Researcher: The target is an Xcc1710-like domain-containing protein from Pseudomonadota: MKLHQTPRPTIPLITGFGDGYLQIGERRVTRSVLIGPGVLREDWGRSALAQLTSDDFADIVAMQVQILLLGTGPNQQFPHPSLLRTLIAAGIGVEVMDTLAAARTYNILVAEGRAVAAALLLPDAAP

The starting nanobody, numbered sequentially along its chain, is: QVQLAETGGGLVQPGGARTLSCAASESISGYIAVGWYRQAPGKPRELVAEIDNDGEIEYGDSLKGRFTISRDNAANTVNLQMNNLAPEDTALYYCNAFEQIGSRLRYYWGQGTQVTVSS

Modelled complex:
């Protein structure tokens, strides 16, 4: 029996990893980015965790994911729960790691069919 | 894995007071934060009060002064004193605990206790 279902959104994949950038499809992304089902936001967030507010995470609730991977830049940094208030209230799980680890984990979870988003911080470029 | 059990809900007249208590199945002294959330009919779940392991407290919008959170690490309880209750405070109240395990941020929820302020 074939089930009739709503078409699934396109899920971007991270195709390359480098110092100070991520490759997403044909795009080379050098700024913080939000990705997930039907979403690629290159205007998301800021360059560092300390610059984010809970409002930066509000759009993630609408993505209907169960897990957010938070890549905190070159080093893992743990946010206070006040930053994640909207995610906590919505019951969305959070995994925190450095950005490259989060990018690799995102691809793995997408390949497993998981409903996952990734918020990936990239510091402002420096020569 | 902590289990959280809320008590103290029920029917309250407008202007009344009520204390909610949350009993934890294990020590809460190691958690980053513990607190209370609520969900009114037709609304998203929202913060009521949170106390972190440094003793810093955050209240939901417009609740400071009417609501007071406290924690008792020896008794493994988190208490919410609610004063001057209004119909707008009618909601299912959830106890919550927040911890970090390695790379993972984990939140645990109780089943909730209903507070109904009579109309």
């Amino acid at each position: 029996m074939k089930l009739h279902q709503t078409p699934r959104p396109t899920i971007p994949l991270i195709t390359g990893f480098g110092d100070g950038y991520l490759q997403i499809g044909e795009r080379r992304v050098t700024r913080s980015v939000l990705i997930g089902p039907g979403v690629l936001r290159e205007d998301w967030g800021r360059s560092a965790l300390a610059q984010l507010t809970s409002d930066d995470f509000a759009d993630i609730v609408a993505m209907q994911v169960q897990i957010l991977l938070l890549g905190t830049g070159p080093n893992q940094q743990f946010p206070h729960p006040s930053l994640l208030r909207t995610l906590i209230a919505a019951g969305i799980g959070v995994e925190v790691m450095d950005t490259l680890a989060a990018a690799r984990t995102y691809n793995i979870l997408v390949a497993e069919g998981r409903a996952v988003a990734a918020a990936l911080l990239l510091p402002d470029a420096a020569p | 894995q902590v289990q959280l059990a809320e008590t103290g809900g029920g029917l309250v007249q407008p202007g009344g007071a009520r204390t909610l208590s949350c009993a934890a199945s294990e020590s809460i002294s190691g958690y980053i934060a513990v607190g209370w959330y609520r969900q009114a009919p037709g609304k998203p779940r929202e913060l009521v009060a949170e106390i972190d392991n440094d003793g810093e407290i955050e209240y939901g919008d417009s609740l400071k002064g009417r609501f007071t959170i406290s924690r008792d690490n020896a008794a493994n309880t988190v208490n919410l004193q609610m004063n001057n209750l209004a119909p707008e405070d009618t909601a299912l109240y959830y106890c919550n605990a927040f911890e970090q395990i390695g790379s993972r941020l984990r939140y645990y929820w109780g089943q909730g206790t209903q507070v109904t302020v009579s109309s």

Modeller: All structures and binding effects here are a prediction model's estimates, not measurements.

Researcher: True or false: Gly102Pro/Ser103His in the nanobody's CDR3 weakens predicted binding.

Modeller: True, greatly, and no reliable pose remains. Gly102 only grazed the target's Phe78, but Ser103 hydrogen-bonded to the target's Glu95 and paired backbone to backbone with its Val96. Rigid proline or bulky histidine could disturb that pairing, though their effects can't be separated. The starting design stays the incumbent, our best so far.

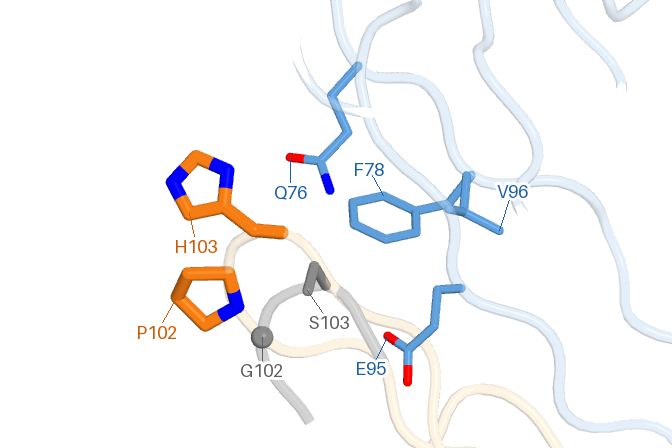
Gly102Pro/Ser103His near the target's Phe78, Glu95 and Val96, with old side chains gray, new ones orange and target residues blue. These views use one predicted model apiece and draw its polar contacts as dashes; the description keeps to bonds found in a majority of the models.

Researcher: In the model, does Asp52Arg/Leu105Pro tighten or loosen the complex?

Modeller: It loosens it drastically, leaving the pose uncertain. Asp52 in CDR2 hydrogen-bonded to the target's His80. Leu105 in CDR3 lay against the target's Phe78, Pro79, Val94 and Val96, and paired with Val94's backbone. Arginine reverses a charge and proline lacks a backbone NH, so either might be responsible.

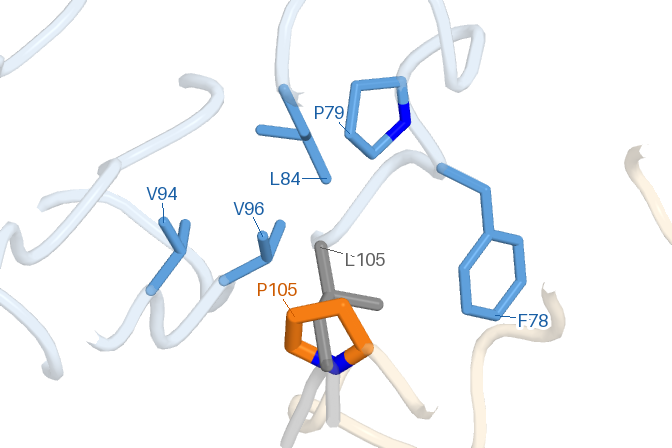
Leu105Pro beside the target's Phe78, Pro79, Val94 and Val96.

Researcher: Would you classify Glu58Ile/Tyr107Gly as affinity-enhancing, affinity-reducing or neutral?

Modeller: Strongly affinity-reducing in the prediction, again without a dependable pose. Glu58 in CDR2 formed a salt bridge with the target's Arg85. Tyr107 in CDR3 covered the target's Ile88 and Ile92 and hydrogen-bonded to Ile92's backbone. Removing both a charge and a ring probably costs polar and hydrophobic contact together.

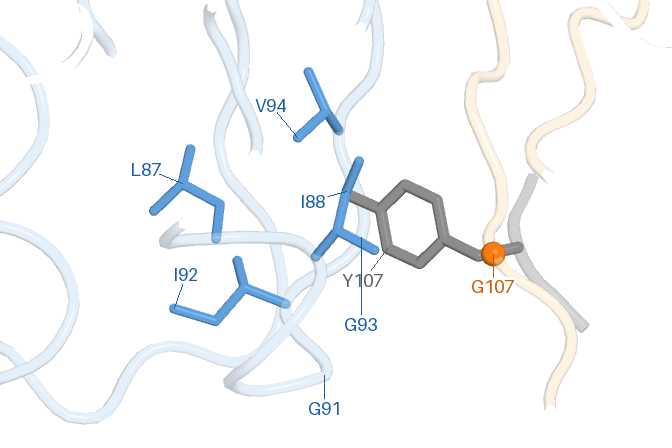
Tyr107Gly beside the target's Ile88, Gly91 and Ile92.

Researcher: True or false: Ala33Val in CDR1 makes a weaker predicted binder.

Modeller: True, much weaker, and the model can't place it with confidence. Ala33 just brushed the target's Pro81. Valine may be hard to accommodate among these particular neighbours, but the contacts don't explain so large a loss. The starting design remains the incumbent.

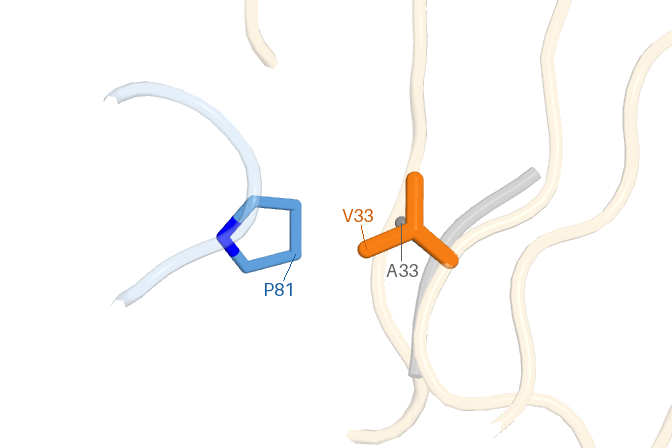
Ala33Val beside the target's Pro81.

Researcher: Does Gln100Tyr/Arg106Asn in CDR3 tighten or loosen the modelled complex?

Modeller: It tightens it, and this variant becomes the incumbent. Gln100 rested on the target's Phe78. Tyrosine keeps that contact, reaches the target's Val96 and hydrogen-bonds to the backbone of its Pro79. Neither residue at binder position 106 touches the target consistently. Nearby, the binder's Leu105 trades the target's Phe78 for Ile88. A ring with a hydroxyl plausibly suits this oily patch with an exposed backbone, but the gain belongs to the pair.

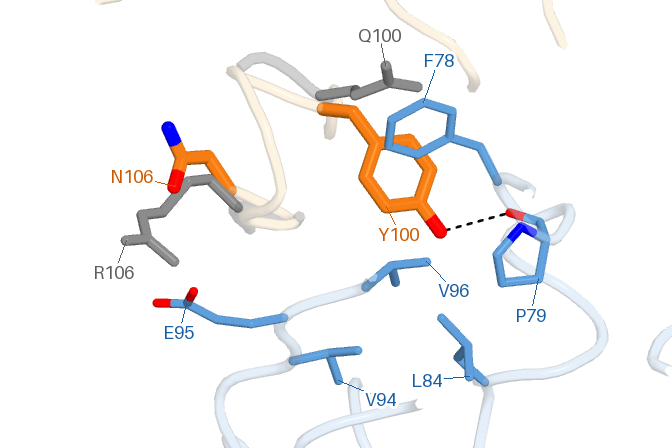
Gln100Tyr/Arg106Asn near the target's Phe78, Pro79 and Val96.

Researcher: How would you classify the predicted effect of Phe98Thr in CDR3?

Modeller: Strongly affinity-enhancing, so it is carried forward. Phe98 touched the target's Pro81 and Ile88, whereas threonine touches only Pro81. The binder's Tyr100 leaves the target's Val96, but Leu105 now reaches the target's Leu84, and framework Arg45 hydrogen-bonds to the backbone of its Ala89. Perhaps the ring held the surfaces apart, and a compact side chain lets its neighbours settle.

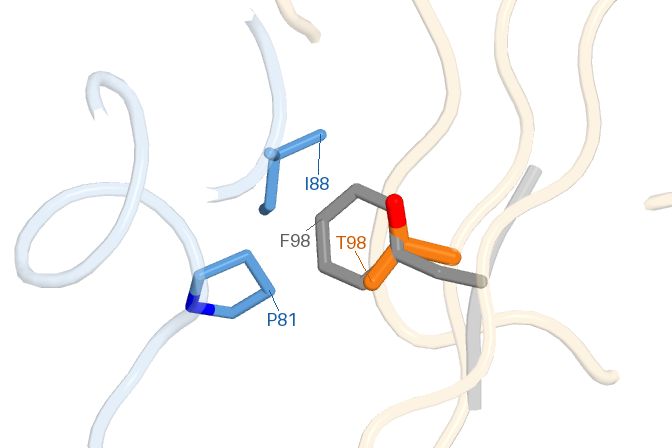
Phe98Thr beside the target's Pro81 and Ile88.

Researcher: True or false: Ser29Thr in CDR1 weakens predicted binding.

Modeller: False; it barely shifts. Neither side chain makes lasting contact with the target, so the added methyl presumably has nothing to act on. Ser29 stays.

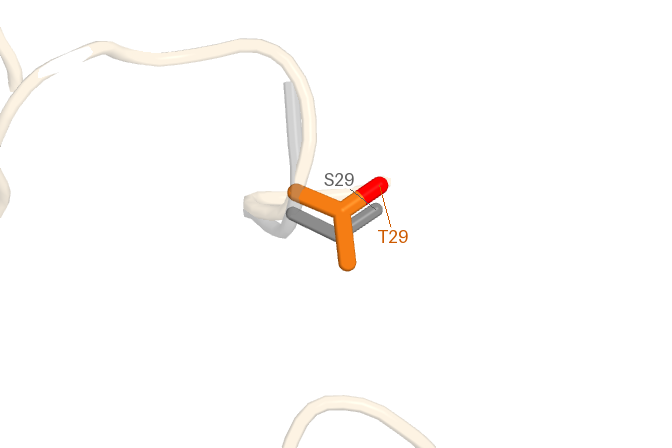
Ser29Thr, with no target residue near enough to draw.

Researcher: Does the model show Tyr100Ala tightening or loosening the complex?

Modeller: Loosening it. Alanine still touches the target's Phe78 but loses the hydrogen bond to its Pro79 backbone. The binder's Thr98 also leaves the target's Pro81, and Leu105 leaves the target's Leu84 and Ile88. New contacts elsewhere, such as the binder's Ala33 on Pro81, don't compensate. Tyrosine seems both to bind directly and to position the rest of CDR3, and the incumbent keeps it.

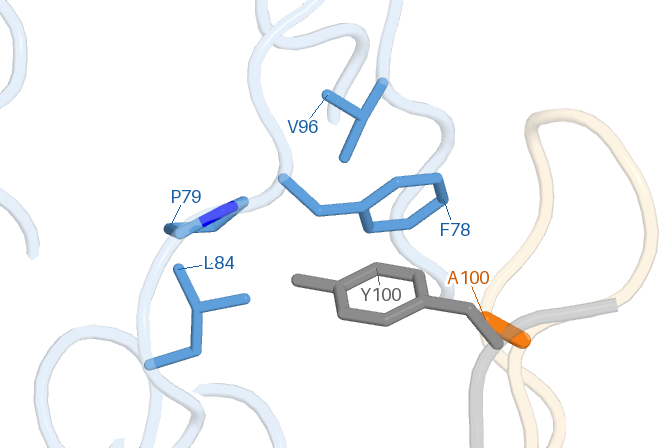
Tyr100Ala beside the target's Phe78, Pro79 and Leu84.

Researcher: Is Ile32Leu in CDR1 expected to enhance affinity, reduce it or be neutral?

Modeller: It is essentially neutral. Both isomers sit against the target's Pro81, which suggests that this nonpolar contact tolerates a shift in branching. Ile32 stays.

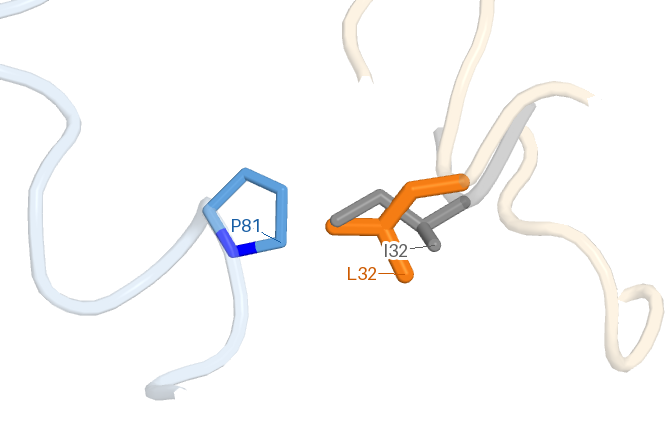
Ile32Leu beside the target's Pro81.

Researcher: True or false: Tyr100Ala/Ser103Asn makes a weaker binder in the model.

Modeller: True, far weaker, so the incumbent stands. Alanine brings the same losses as before. Asn103 preserves the backbone pairing with the target's Val96 but lacks serine's hydrogen bond to its Glu95. The drop exceeds that of Tyr100Ala alone, so serine's short hydroxyl side chain probably matters, at least when the tyrosine is absent.

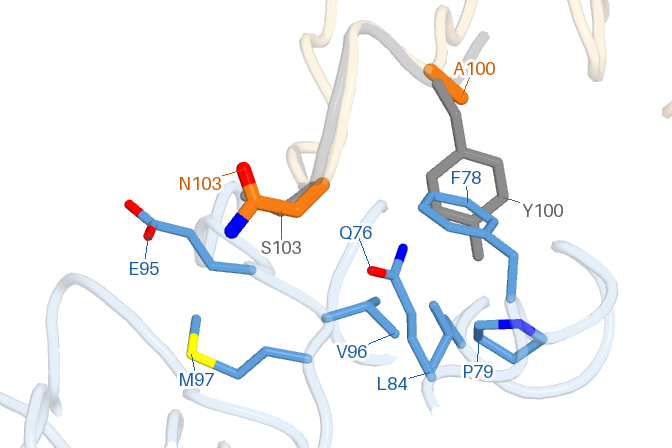
Tyr100Ala/Ser103Asn near the target's Phe78, Pro79, Glu95 and Val96.

Researcher: Does Ala33Thr tighten or loosen the predicted complex?

Modeller: It tightens it, giving a new incumbent. Threonine packs against the target's Pro81, which alanine only skimmed. The binder's Leu105 also reaches Pro81, although Arg45 loses its hydrogen bond to the target's Ala89. Valine is nearly the same size and fared badly, but that was with Phe98 still in the binder. Shrinking residue 98 may have made room, or threonine's hydroxyl may suit the site; these variants can't distinguish the two.

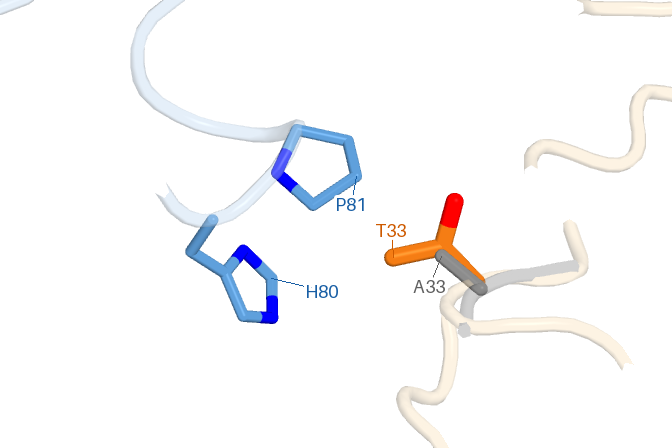
Ala33Thr beside the target's His80 and Pro81.

Researcher: Classify Tyr107Lys by its expected effect on affinity.

Modeller: Affinity-reducing, so Tyr107 stays. In the incumbent it lies on the target's Ile88 and Gly91 and hydrogen-bonds to the backbones of Gly91 and Ile92. Lysine retains the packing and the Ile92 bond but loses the Gly91 bond, and the binder's Arg45 regaining its bond doesn't offset that. A flexible, charged chain is probably a poorer cover for this uncharged surface than a ring.

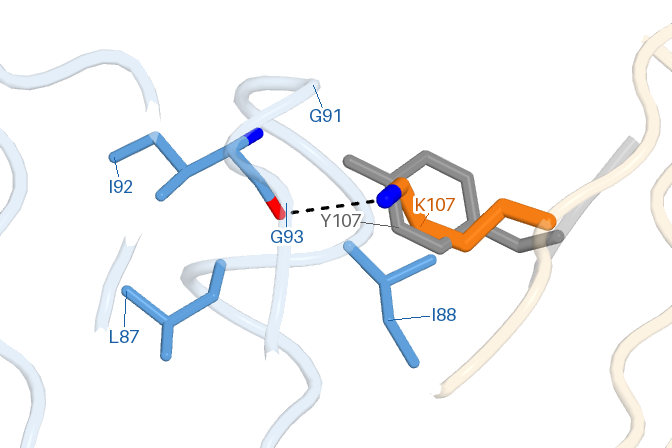
Tyr107Lys beside the target's Ile88, Gly91 and Ile92.

Researcher: True or false: Thr98Met lowers predicted affinity.

Modeller: True, and it is not kept. Methionine touches the target's Ile88 as well as Pro81, just as phenylalanine did. Meanwhile, the binder's Leu105 stops packing against the target's Val94, and framework Tyr37 swaps contact with the target's Ala89 for a hydrogen bond to its Arg85. A long side chain here seems to displace its neighbours.

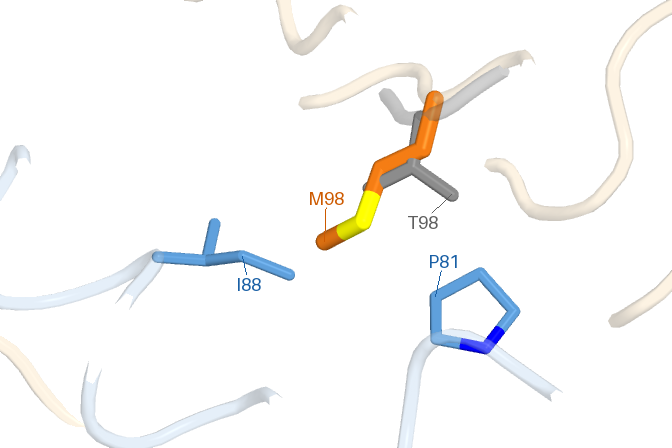
Thr98Met beside the target's Pro81 and Ile88.

Researcher: Does Gly102Phe tighten or loosen the computed complex?

Modeller: Neither; it is about unchanged. Like glycine, phenylalanine hardly meets the target's Phe78, so its hydrophobic surface apparently goes unused. The position tolerates bulk, though that doesn't show it would accept proline. Gly102 stays.

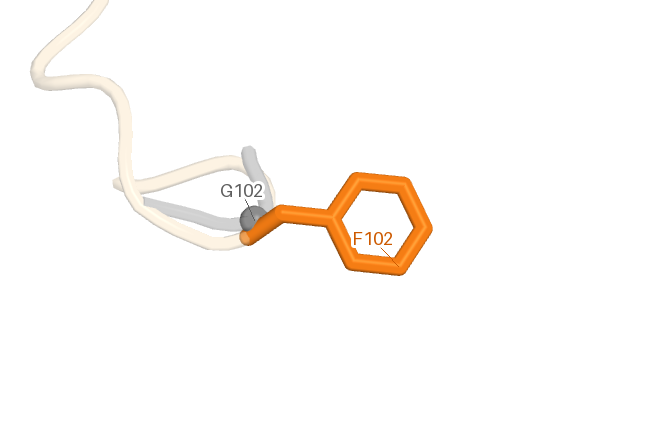
Gly102Phe, with no target residue close enough to show.

Researcher: Is Thr98Val predicted to be affinity-enhancing, affinity-reducing or neutral?

Modeller: Neutral, and the incumbent stays. Valine keeps the contact with the target's Pro81 and adds its Ile88, while the binder's Leu105 loses Pro81. Since valine matches threonine, whereas methionine and phenylalanine do worse, compact size probably matters more here than the hydroxyl.

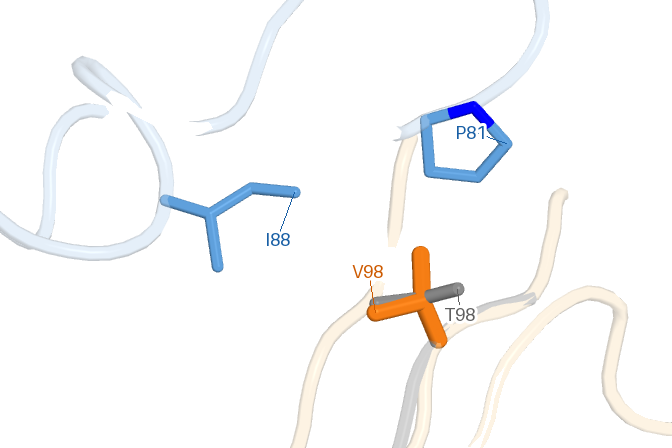
Thr98Val beside the target's Pro81 and Ile88.

Researcher: Which design is best overall?

Modeller: The one carrying Ala33Thr/Phe98Thr/Gln100Tyr/Arg106Asn, which has a confidently modelled interface and far better predicted binding than the start: QVQLAETGGGLVQPGGARTLSCAASESISGYITVGWYRQAPGKPRELVAEIDNDGEIEYGDSLKGRFTISRDNAANTVNLQMNNLAPEDTALYYCNATEYIGSRLNYYWGQGTQVTVSS

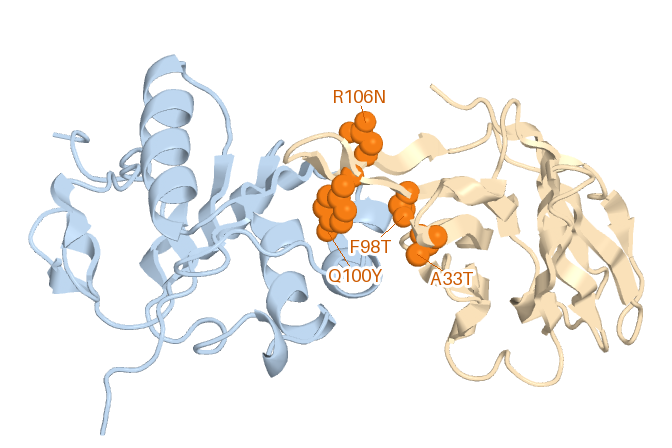
The final complex, with the target pale blue, the binder pale orange and side chains that differ from the start as orange spheres.

Researcher: What does this target want from a binder?

Modeller: The predictions favor a close fit over its helical Pro81, Leu84 and Ile88, with CDR3 paired along its strand at Val94 and Val96. The binder's Leu105 does both jobs, supplying hydrophobic packing and backbone pairing, while Ser103 pairs with the strand and offers a hydroxyl to the target's Glu95. Tyrosines suit binder positions 100 and 107, where they combine packing with hydrogen bonds to the target's backbone.

Around the target's Pro81, the model favors threonine or valine at binder position 98, isoleucine or leucine at 32, and threonine at 33 alongside a small residue 98. The binder's Glu50 and Glu58 meet the target's Arg85, and Asp52 meets its His80. These acids look worth keeping, though none was edited alone. Framework Tyr37, Leu47 and Trp109 add packing against the helix.

The predictions disfavor long or bulky side chains at binder position 98, alanine at 100, lysine at 107, and valine at 33 with Phe98 present. Proline in the pairing stretch of CDR3 and replacing Ser103 also look risky, on evidence from combined edits. Positions 29 and 102 show no predicted gain from the added bulk tried there.